# Mutating an antibody against a VapC toxin

The target was a bacterial VapC family toxin from a type II toxin-antitoxin system: MRRPPASLERRVKVCIEANEPVAMSAVVYAEIRSGIAIAGNPQRHVESFGRLRAWLPVDDWTVEAAEAYTDICAALKPTGNLIGAMDMLIAAHALALGATLVTNNEKEFGRVPGLKVENWTK

The starting binder was an antibody Fv: VH: EVQLVQSGAEVKKPGESLKISCKGSGYHFKYEWMGWVRQMPGKGLEWMGVIYPFRSNTRYSPSFQGQVTISADKSISTAYLQWSSLKASDTAMYYCARTNESLSGGKTDLYMDVWGKGTTVTVSS VL: QSVLTQPPSASGTPGQRVTISCSGSSSNIGSNYVYWYQQLPGTAPKLFIYRDDERPSGVPDRFSGSKSGTSASLAISGLRSEDEADYYCAARESGGLHAVFGTGTKVTVL

Structure prediction before any mutation:
């Protein structure tokens, strides 16, 4: 579980296509919102998240994402290359959608076979 | 190593149905977009549409929407192009190609890096 | 209907530089990357230029792409007999989730 300000800004996004709105996974939503709640709901953070939510749709995590999750587990567990549990869910969501995952954690997500990863903070 | 193997040539009459195939190997078939391209005899290339086999979500060129069906069976790593009623104007070479979709600088790529050898379809009375 | 317009033919002698134009609109070339494909006679197309000006591994550096406004260009320097082929530009169309190919240019090596 990650709470740094960079992850709140651009850590994970699910991008659908050119000229389509970008979206956030419900798993990313949970990470960001729970981090704010754990910190005692600081007014600045609540307001910042509210602004993000006004512009960025949230995609529900689905049974199709759960199916993609099984493929990731099968690929990564035998090699000892597992990534964090929440990151696994995020990667599975992007794979199920056929979307590019936008993140600044390229090193971990780059280990997921078939996942398209970009870093928009470079 | 990455290969797209297309089904054999077809000779058909107008009004008949047809389903041609493209089998992918050597890569994660269900997690890569697959495109279809038509080339009529002596003519240029025409983009027909794409499919993401995992969810079977498709996109079609406006010229081909409702004229053909693109589908996939991810369990056997195979994509299909299908007509319910062929016309003489469907006579062409049909290519499948792996489309490596990605977002770069806010633009969607059109990156067709692996192609099948094509399936010739001849429709004549 | 969207179309990317190319000259139907271009020619040169070995060693010359040949350029192929690709004219589109703000909704395709103007807003999206341009790709170039080579098609040798009787074969499937092969990607030669992606994202306006990049070459895949294995494509000679004498092939180069460029874009200005709603037009793109493929240049072949040091023309060789093996470059005799059809060349197609391609781009996504904004507002639709589809792509278009150019009309094609047959390059002849004299």
């Amino acid at each position: 579980m990650r709470r740094p300000p960079a992850s709140l800004e651009r850590r994970v996004k699910v991008c659908i296509e050119a000229n389509e709105p970008v979206a956030m996974s419900a798993v990313v939503y949970a990470e960001i919102r729970s981090g704010i709640a754990i910190a005692g709901n600081p007014q600045r953070h609540v307001e910042s998240f509210g602004r993000l939510r006004a512009w960025l749709p949230v995609d529900d995590w689905t049974v199709e994402a759960a199916e993609a999750y099984t493929d990731i587990c099968a690929a990564l567990k035998p090699t000892g290359n597992l990534i964090g549990a929440m990151d696994m869910l995020i990667a599975a969501h992007a794979l199920a959608l056929g979307a590019t995952l936008v993140t600044n954690n390229e090193k971990e997500f780059g280990r997921v076979p078939g996942l398209k990863v970009e870093n928009w903070t470079k | 190593e990455v290969q797209l193997v297309q089904s054999g040539a077809e000779v058909k009459k107008p009004g008949e149905s047809l389903k041609i195939s493209c089998k992918g190997s050597g890569y994660h078939f269900k997690y890569e977009w697959m495109g279809w391209v038509r080339q009529m005899p002596g003519k240029g290339l025409e983009w027909m549409g794409v499919i993401y086999p995992f969810r079977s979500n498709t996109r079609y060129s406006p010229s081909f929407q409702g004229q053909v069906t693109i589908s996939a069976d991810k369990s056997i790593s195979t994509a299909y192009l299908q007509w319910s009623s062929l016309k003489a104007s469907d006579t062409a070479m049909y290519y499948c190609a792996r489309t490596n979709e990605s977002l770069s600088g806010g633009k969607t790529d059109l990156y067709m890096d692996v192609w099948g050898k094509g399936t010739t379809v001849t429709v004549s009375s | 209907q969207s179309v990317l317009t190319q000259p139907p033919s271009a020619s040169g002698t070995p060693g010359q530089r040949v350029t192929i134009s690709c004219s589109g609109s703000s909704s395709n070339i103007g807003s999206n990357y341009v790709y170039w494909y080579q098609q040798l006679p009787g074969t499937a197309p092969k990607l030669f230029i992606y994202r306006d000006d990049e070459r895949p591994s294995g494509v000679p550096d004498r092939f180069s792409g460029s874009k200005s406004g709603t037009s793109a260009s493929l240049a072949i320097s040091g023309l060789r007999s093996e470059d005799e082929a059809d060349y197609y530009c391609a781009a996504r169309e904004s507002g639709g989730l589809h792509a278009v190919f150019g009309t094609g240019t047959k390059v002849t090596v004299l």

HC and LC mark the antibody's heavy and light chains, and numbering runs sequentially along each chain rather than following an antibody scheme. All structures and binding effects described here were predicted, not measured.

## The site

The starting antibody met the target mainly through two loops. In CDR-H1, HC H28 rested on target P113, HC K30 and Y31 engaged target D71, HC E32 paired with target K116, and HC W33 hydrogen-bonded to the backbone of target G98. In CDR-H2, HC Y52, F54 and R55 covered a largely helical patch made of target E64, E67, A68 and L95 through G98.

## Step 1: HC R59->F

This CDR-H2 mutation scored below the starting design, which remained the running best. The arginine had no stable contact with the target, yet the phenylalanine variant could not be placed with confidence. The contacts do not explain the drop.

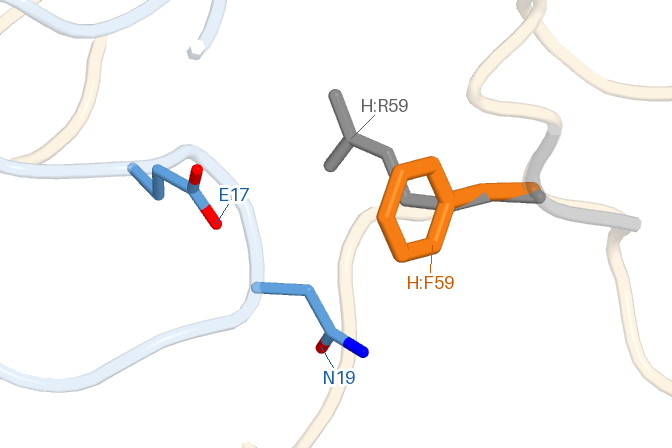
HC R59->F near target E17 and N19, with the old side chain in gray, the new one in orange and target residues in blue. Here and below, any dashes link polar atoms that lie close in one sampled model; a bond that most other predictions lack is treated as absent in the text.

## Step 2: HC H28->M and HC K107->I

The pair scored below the running best and was dropped. HC H28 had lain against target P113, while HC K107 in CDR-H3 only grazed target A18. The variant had no reliable pose, and neither mutation can be blamed individually.

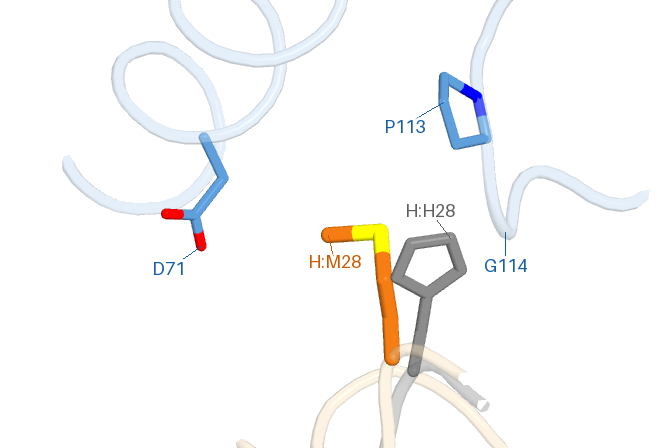
HC H28->M with target D71, P113 and G114.

## Step 3: HC E32->V

Valine here scored far below the running best and was discarded. The glutamate had formed a salt bridge with target K116, which a short, uncharged side chain cannot do. Losing that pairing may explain why no convincing binding mode emerged.

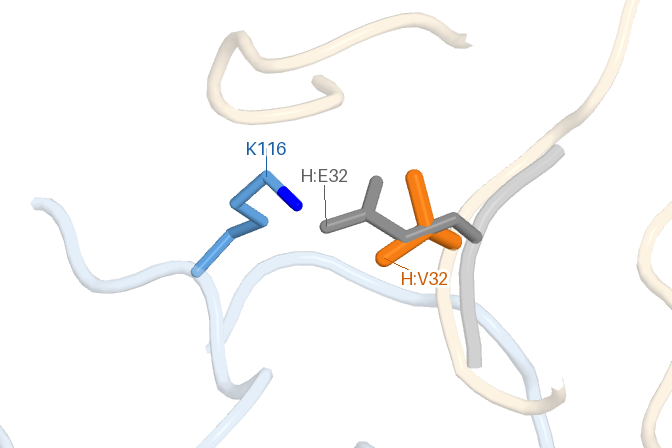
HC E32->V beside target K116.

## Step 4: HC Y31->I

With isoleucine, the design scored far below the running best, which stood. The tyrosine had nestled against target A68, D71 and L95 and hydrogen-bonded to D71. Isoleucine is hydrophobic but lacks both ring and hydroxyl, a likely cause of the loss, although the variant's pose was uncertain.

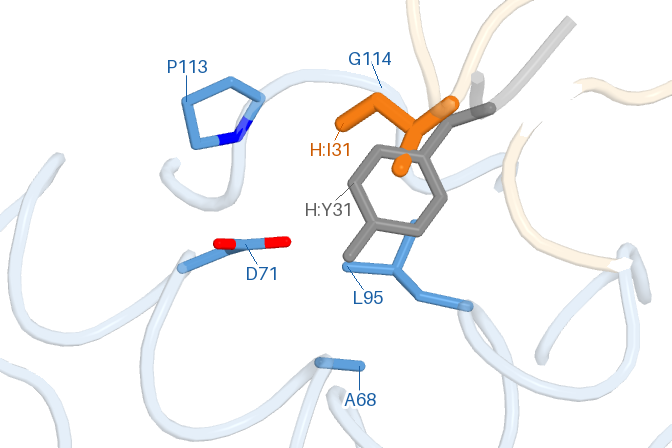
HC Y31->I among target A68, D71, L95, P113 and G114.

## Step 5: HC E32->W

Tryptophan scored far below the running best and was not kept. No dependable pose was found. A large aromatic and a small aliphatic residue had now both fared badly here, suggesting that what mattered was the negative charge facing target K116.

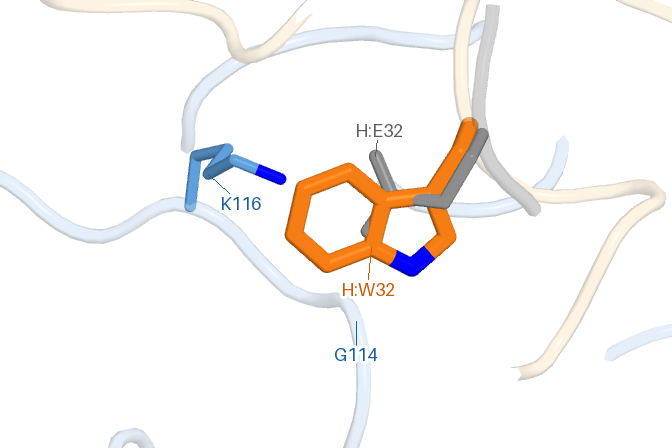
HC E32->W with target G114 and K116.

## Step 6: HC F54->E

This mutation was rejected after scoring far below the running best. The phenylalanine had lain across target E64, E67, A68 and A96. The variant could not be positioned reliably, but glutamate plausibly gave up the ring's packing while bringing a negative charge toward acidic neighbors.

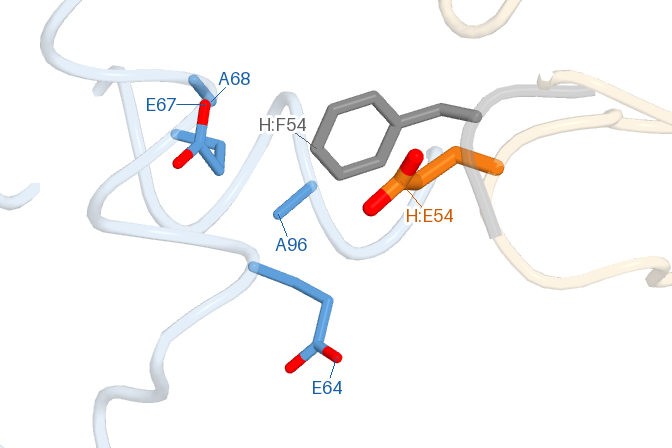
HC F54->E facing target E64, E67, A68 and A96.

## Step 7: HC E101->V

Valine at this CDR-H3 position scored above the running best and was carried forward. The glutamate had only brushed target T100 and K116, whereas valine settled against target A18, a natural partner for a small nonpolar side chain.

The pose also shifted, bringing HC S102 against target K116 and HC L103 against target I16. The benefit may therefore have come from reseating the loop as well as from the valine's own contact.

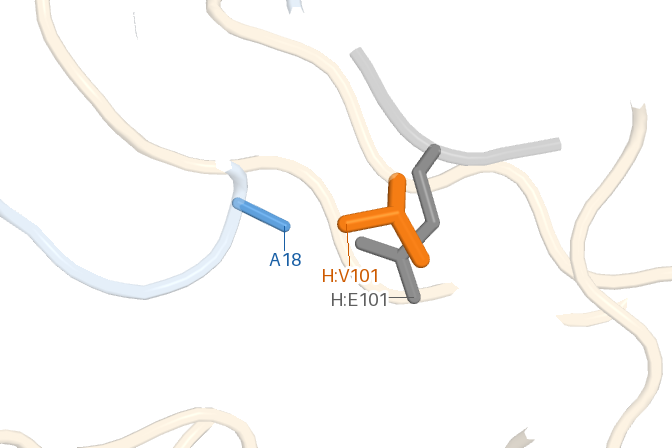
HC E101->V next to target A18.

## Step 8: HC Y31->E

Glutamate scored far below the running best and was set aside. It left no trustworthy pose. Like isoleucine, it removed the ring that had fitted against target A68, D71 and L95, along with the hydroxyl bonded to D71. Repulsion from that aspartate may have added to the cost.

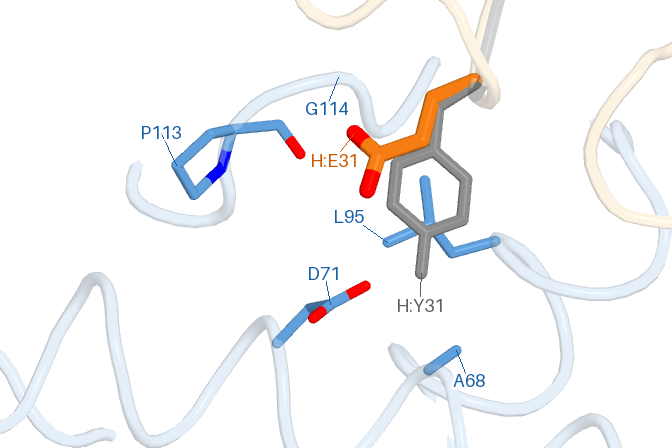
HC Y31->E, overlaid on the earlier design's pose, with target A68, D71, L95, P113 and G114.

## Step 9: LC L97->I

This CDR-L3 mutation scored about level with the running best, so leucine stayed. The leucine had leaned on target N19, while isoleucine made only glancing contact with target A18. The N19 contact apparently contributed little.

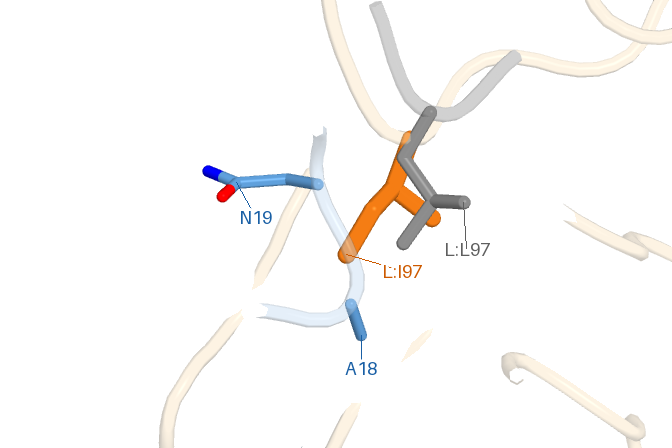
LC L97->I near target A18 and N19.

## Step 10: HC L103->I and LC L97->F

Together these scored on a par with the running best, and neither was adopted. HC L103 had touched target M1, I16, T100 and W120. Isoleucine retained I16, T100 and the backbone hydrogen bond to T100, but lost M1 and W120. Meanwhile, LC F97 reached target A18 as well as N19. The mutations may each have been neutral, or they may have offset one another.

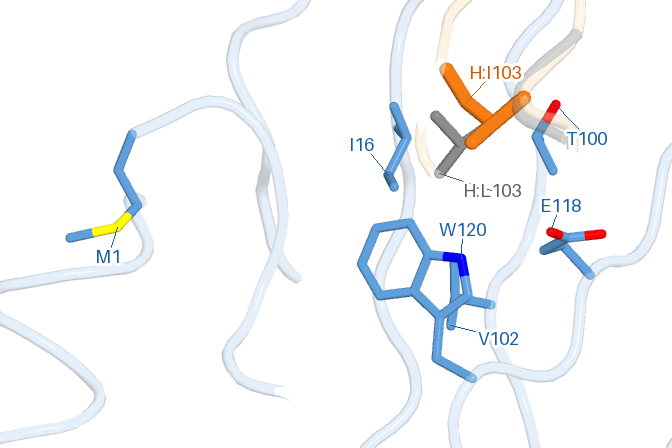
HC L103->I amid target M1, I16, T100, V102, E118 and W120.

## Step 11: HC F54->D

Aspartate scored far below the running best, leaving phenylalanine in place. As with glutamate, the binding mode was unresolved. The patch of target E64, E67, A68 and A96 seemed to prefer a ring to an acid of either length, though these variants could not separate lost packing from charge repulsion.

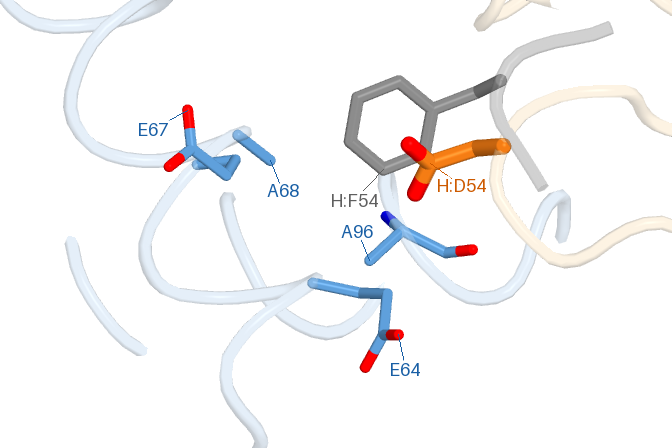
HC F54->D with target E64, E67, A68 and A96.

## Step 12: HC R55->V

The valine variant scored above the running best and replaced it. The arginine had rested on target L97, whereas valine sat against target E64. Elsewhere, HC H28 lost its contact with target P113. A compact side chain may be easier to accommodate than a long, flexible one, but the contacts offer no clear reason for the gain.

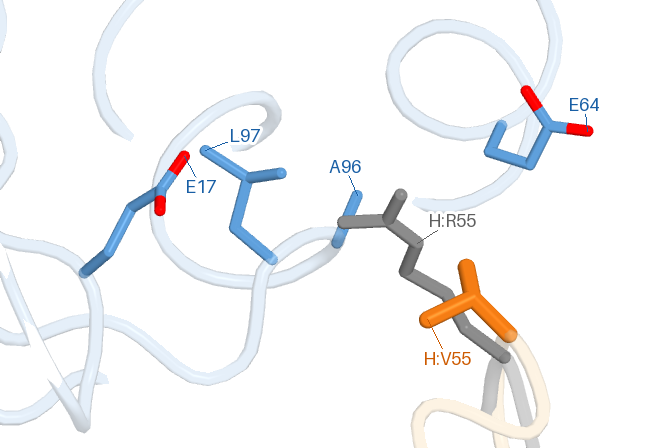
HC R55->V with target E17, E64, A96 and L97.

## Step 13: LC L97->I

On the updated background, this mutation scored about the same as the running best and was again left out. The leucine now touched target A18 and N19, and isoleucine kept only A18. Once more, giving up N19 made little difference.

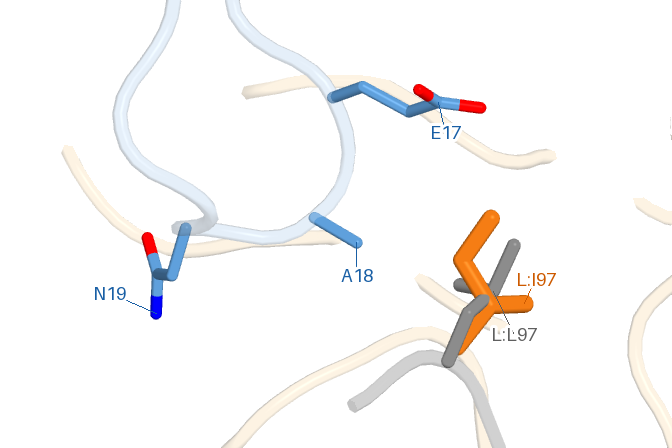
LC L97->I beside target E17, A18 and N19.

## Step 14: HC H28->W and HC G106->R

This combination scored above the running best, and both mutations were kept. HC H28 had been left without a stable partner, while the larger tryptophan spanned target D71 and P113. In CDR-H3, HC R106 preserved the glycine's backbone hydrogen bond to target E118. It also lay against target W120 and hydrogen-bonded to that residue's backbone.

A broad indole suits a proline surface, and arginine can both pack against an aromatic ring and donate hydrogen bonds. Either mutation, or both, could have supplied the gain, since neither was tried alone.

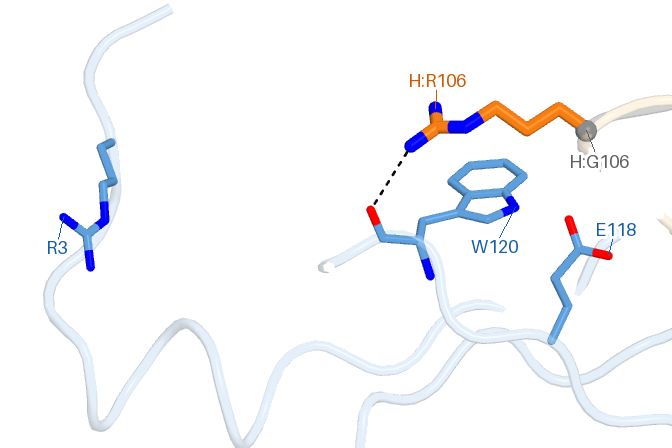
HC G106->R with target R3, E118 and W120.

## Step 15: HC S102->G

Glycine scored roughly even with the running best, so serine was retained. The serine had pressed against target K116, while glycine merely skimmed target T100. HC L103 picked up a contact with target M1, which may have compensated.

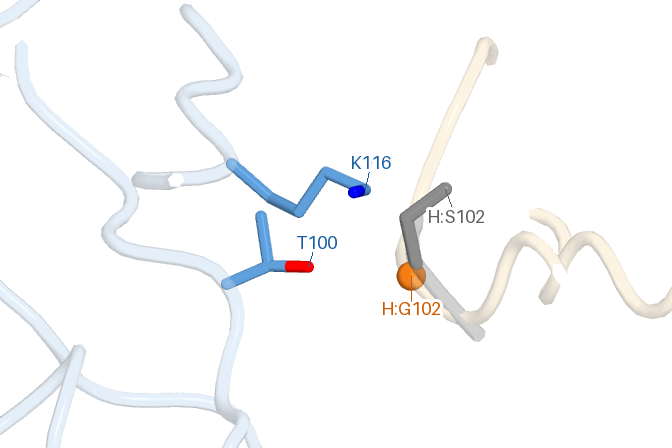
HC S102->G near target T100 and K116.

## The resulting design

The overall best came from step 14 and carried HC H28->W, R55->V, E101->V and G106->R, with the LC unchanged. It scored far above the starting design, and its interface was predicted with moderate confidence.

Its sequence was: VH: EVQLVQSGAEVKKPGESLKISCKGSGYWFKYEWMGWVRQMPGKGLEWMGVIYPFVSNTRYSPSFQGQVTISADKSISTAYLQWSSLKASDTAMYYCARTNVSLSGRKTDLYMDVWGKGTTVTVSS VL: QSVLTQPPSASGTPGQRVTISCSGSSSNIGSNYVYWYQQLPGTAPKLFIYRDDERPSGVPDRFSGSKSGTSASLAISGLRSEDEADYYCAARESGGLHAVFGTGTKVTVL

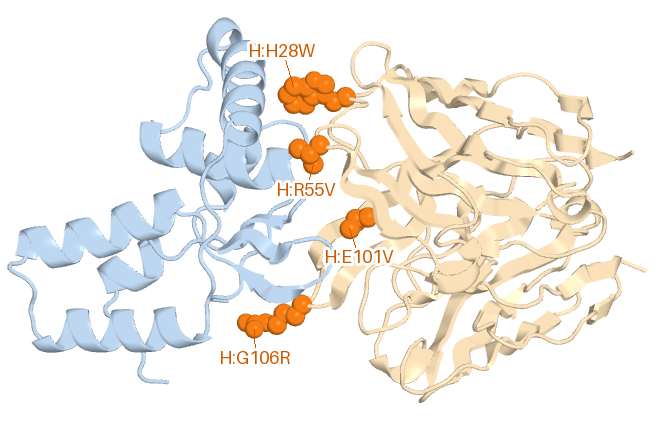
The whole final complex, with the target in pale blue, the binder in pale orange and side chains that differ from the start as orange spheres.

## What this target wants from a binder

The predictions favor an interface carried by the heavy chain and anchored by a tyrosine at HC 31 against target D71, an acid at HC 32 opposite target K116, and an aromatic ring at HC 54 over target A68 and A96. Around these, the modelled complex retained HC K30's salt bridge to target D71 and the hydrogen bonds from HC W33 and Y52 to the target backbone, though those positions were never varied.

They also favor compact, nonpolar valines at HC 55 and HC 101 and, as a pair, tryptophan at HC 28 with arginine at HC 106. In the preferred pose, CDR-H3 placed an aliphatic side chain at HC 103 against target I16 and T100, while HC S104, G105 and R106 made backbone hydrogen bonds to target E118. HC 102 and LC 97 tolerated the replacements tried.

The changes to avoid, on these predictions, are trading the HC 31 ring for an aliphatic or acidic side chain, making HC 32 hydrophobic, and putting an acid at HC 54. Phenylalanine at HC 59 was also unfavorable, as was methionine at HC 28 combined with isoleucine at HC 107.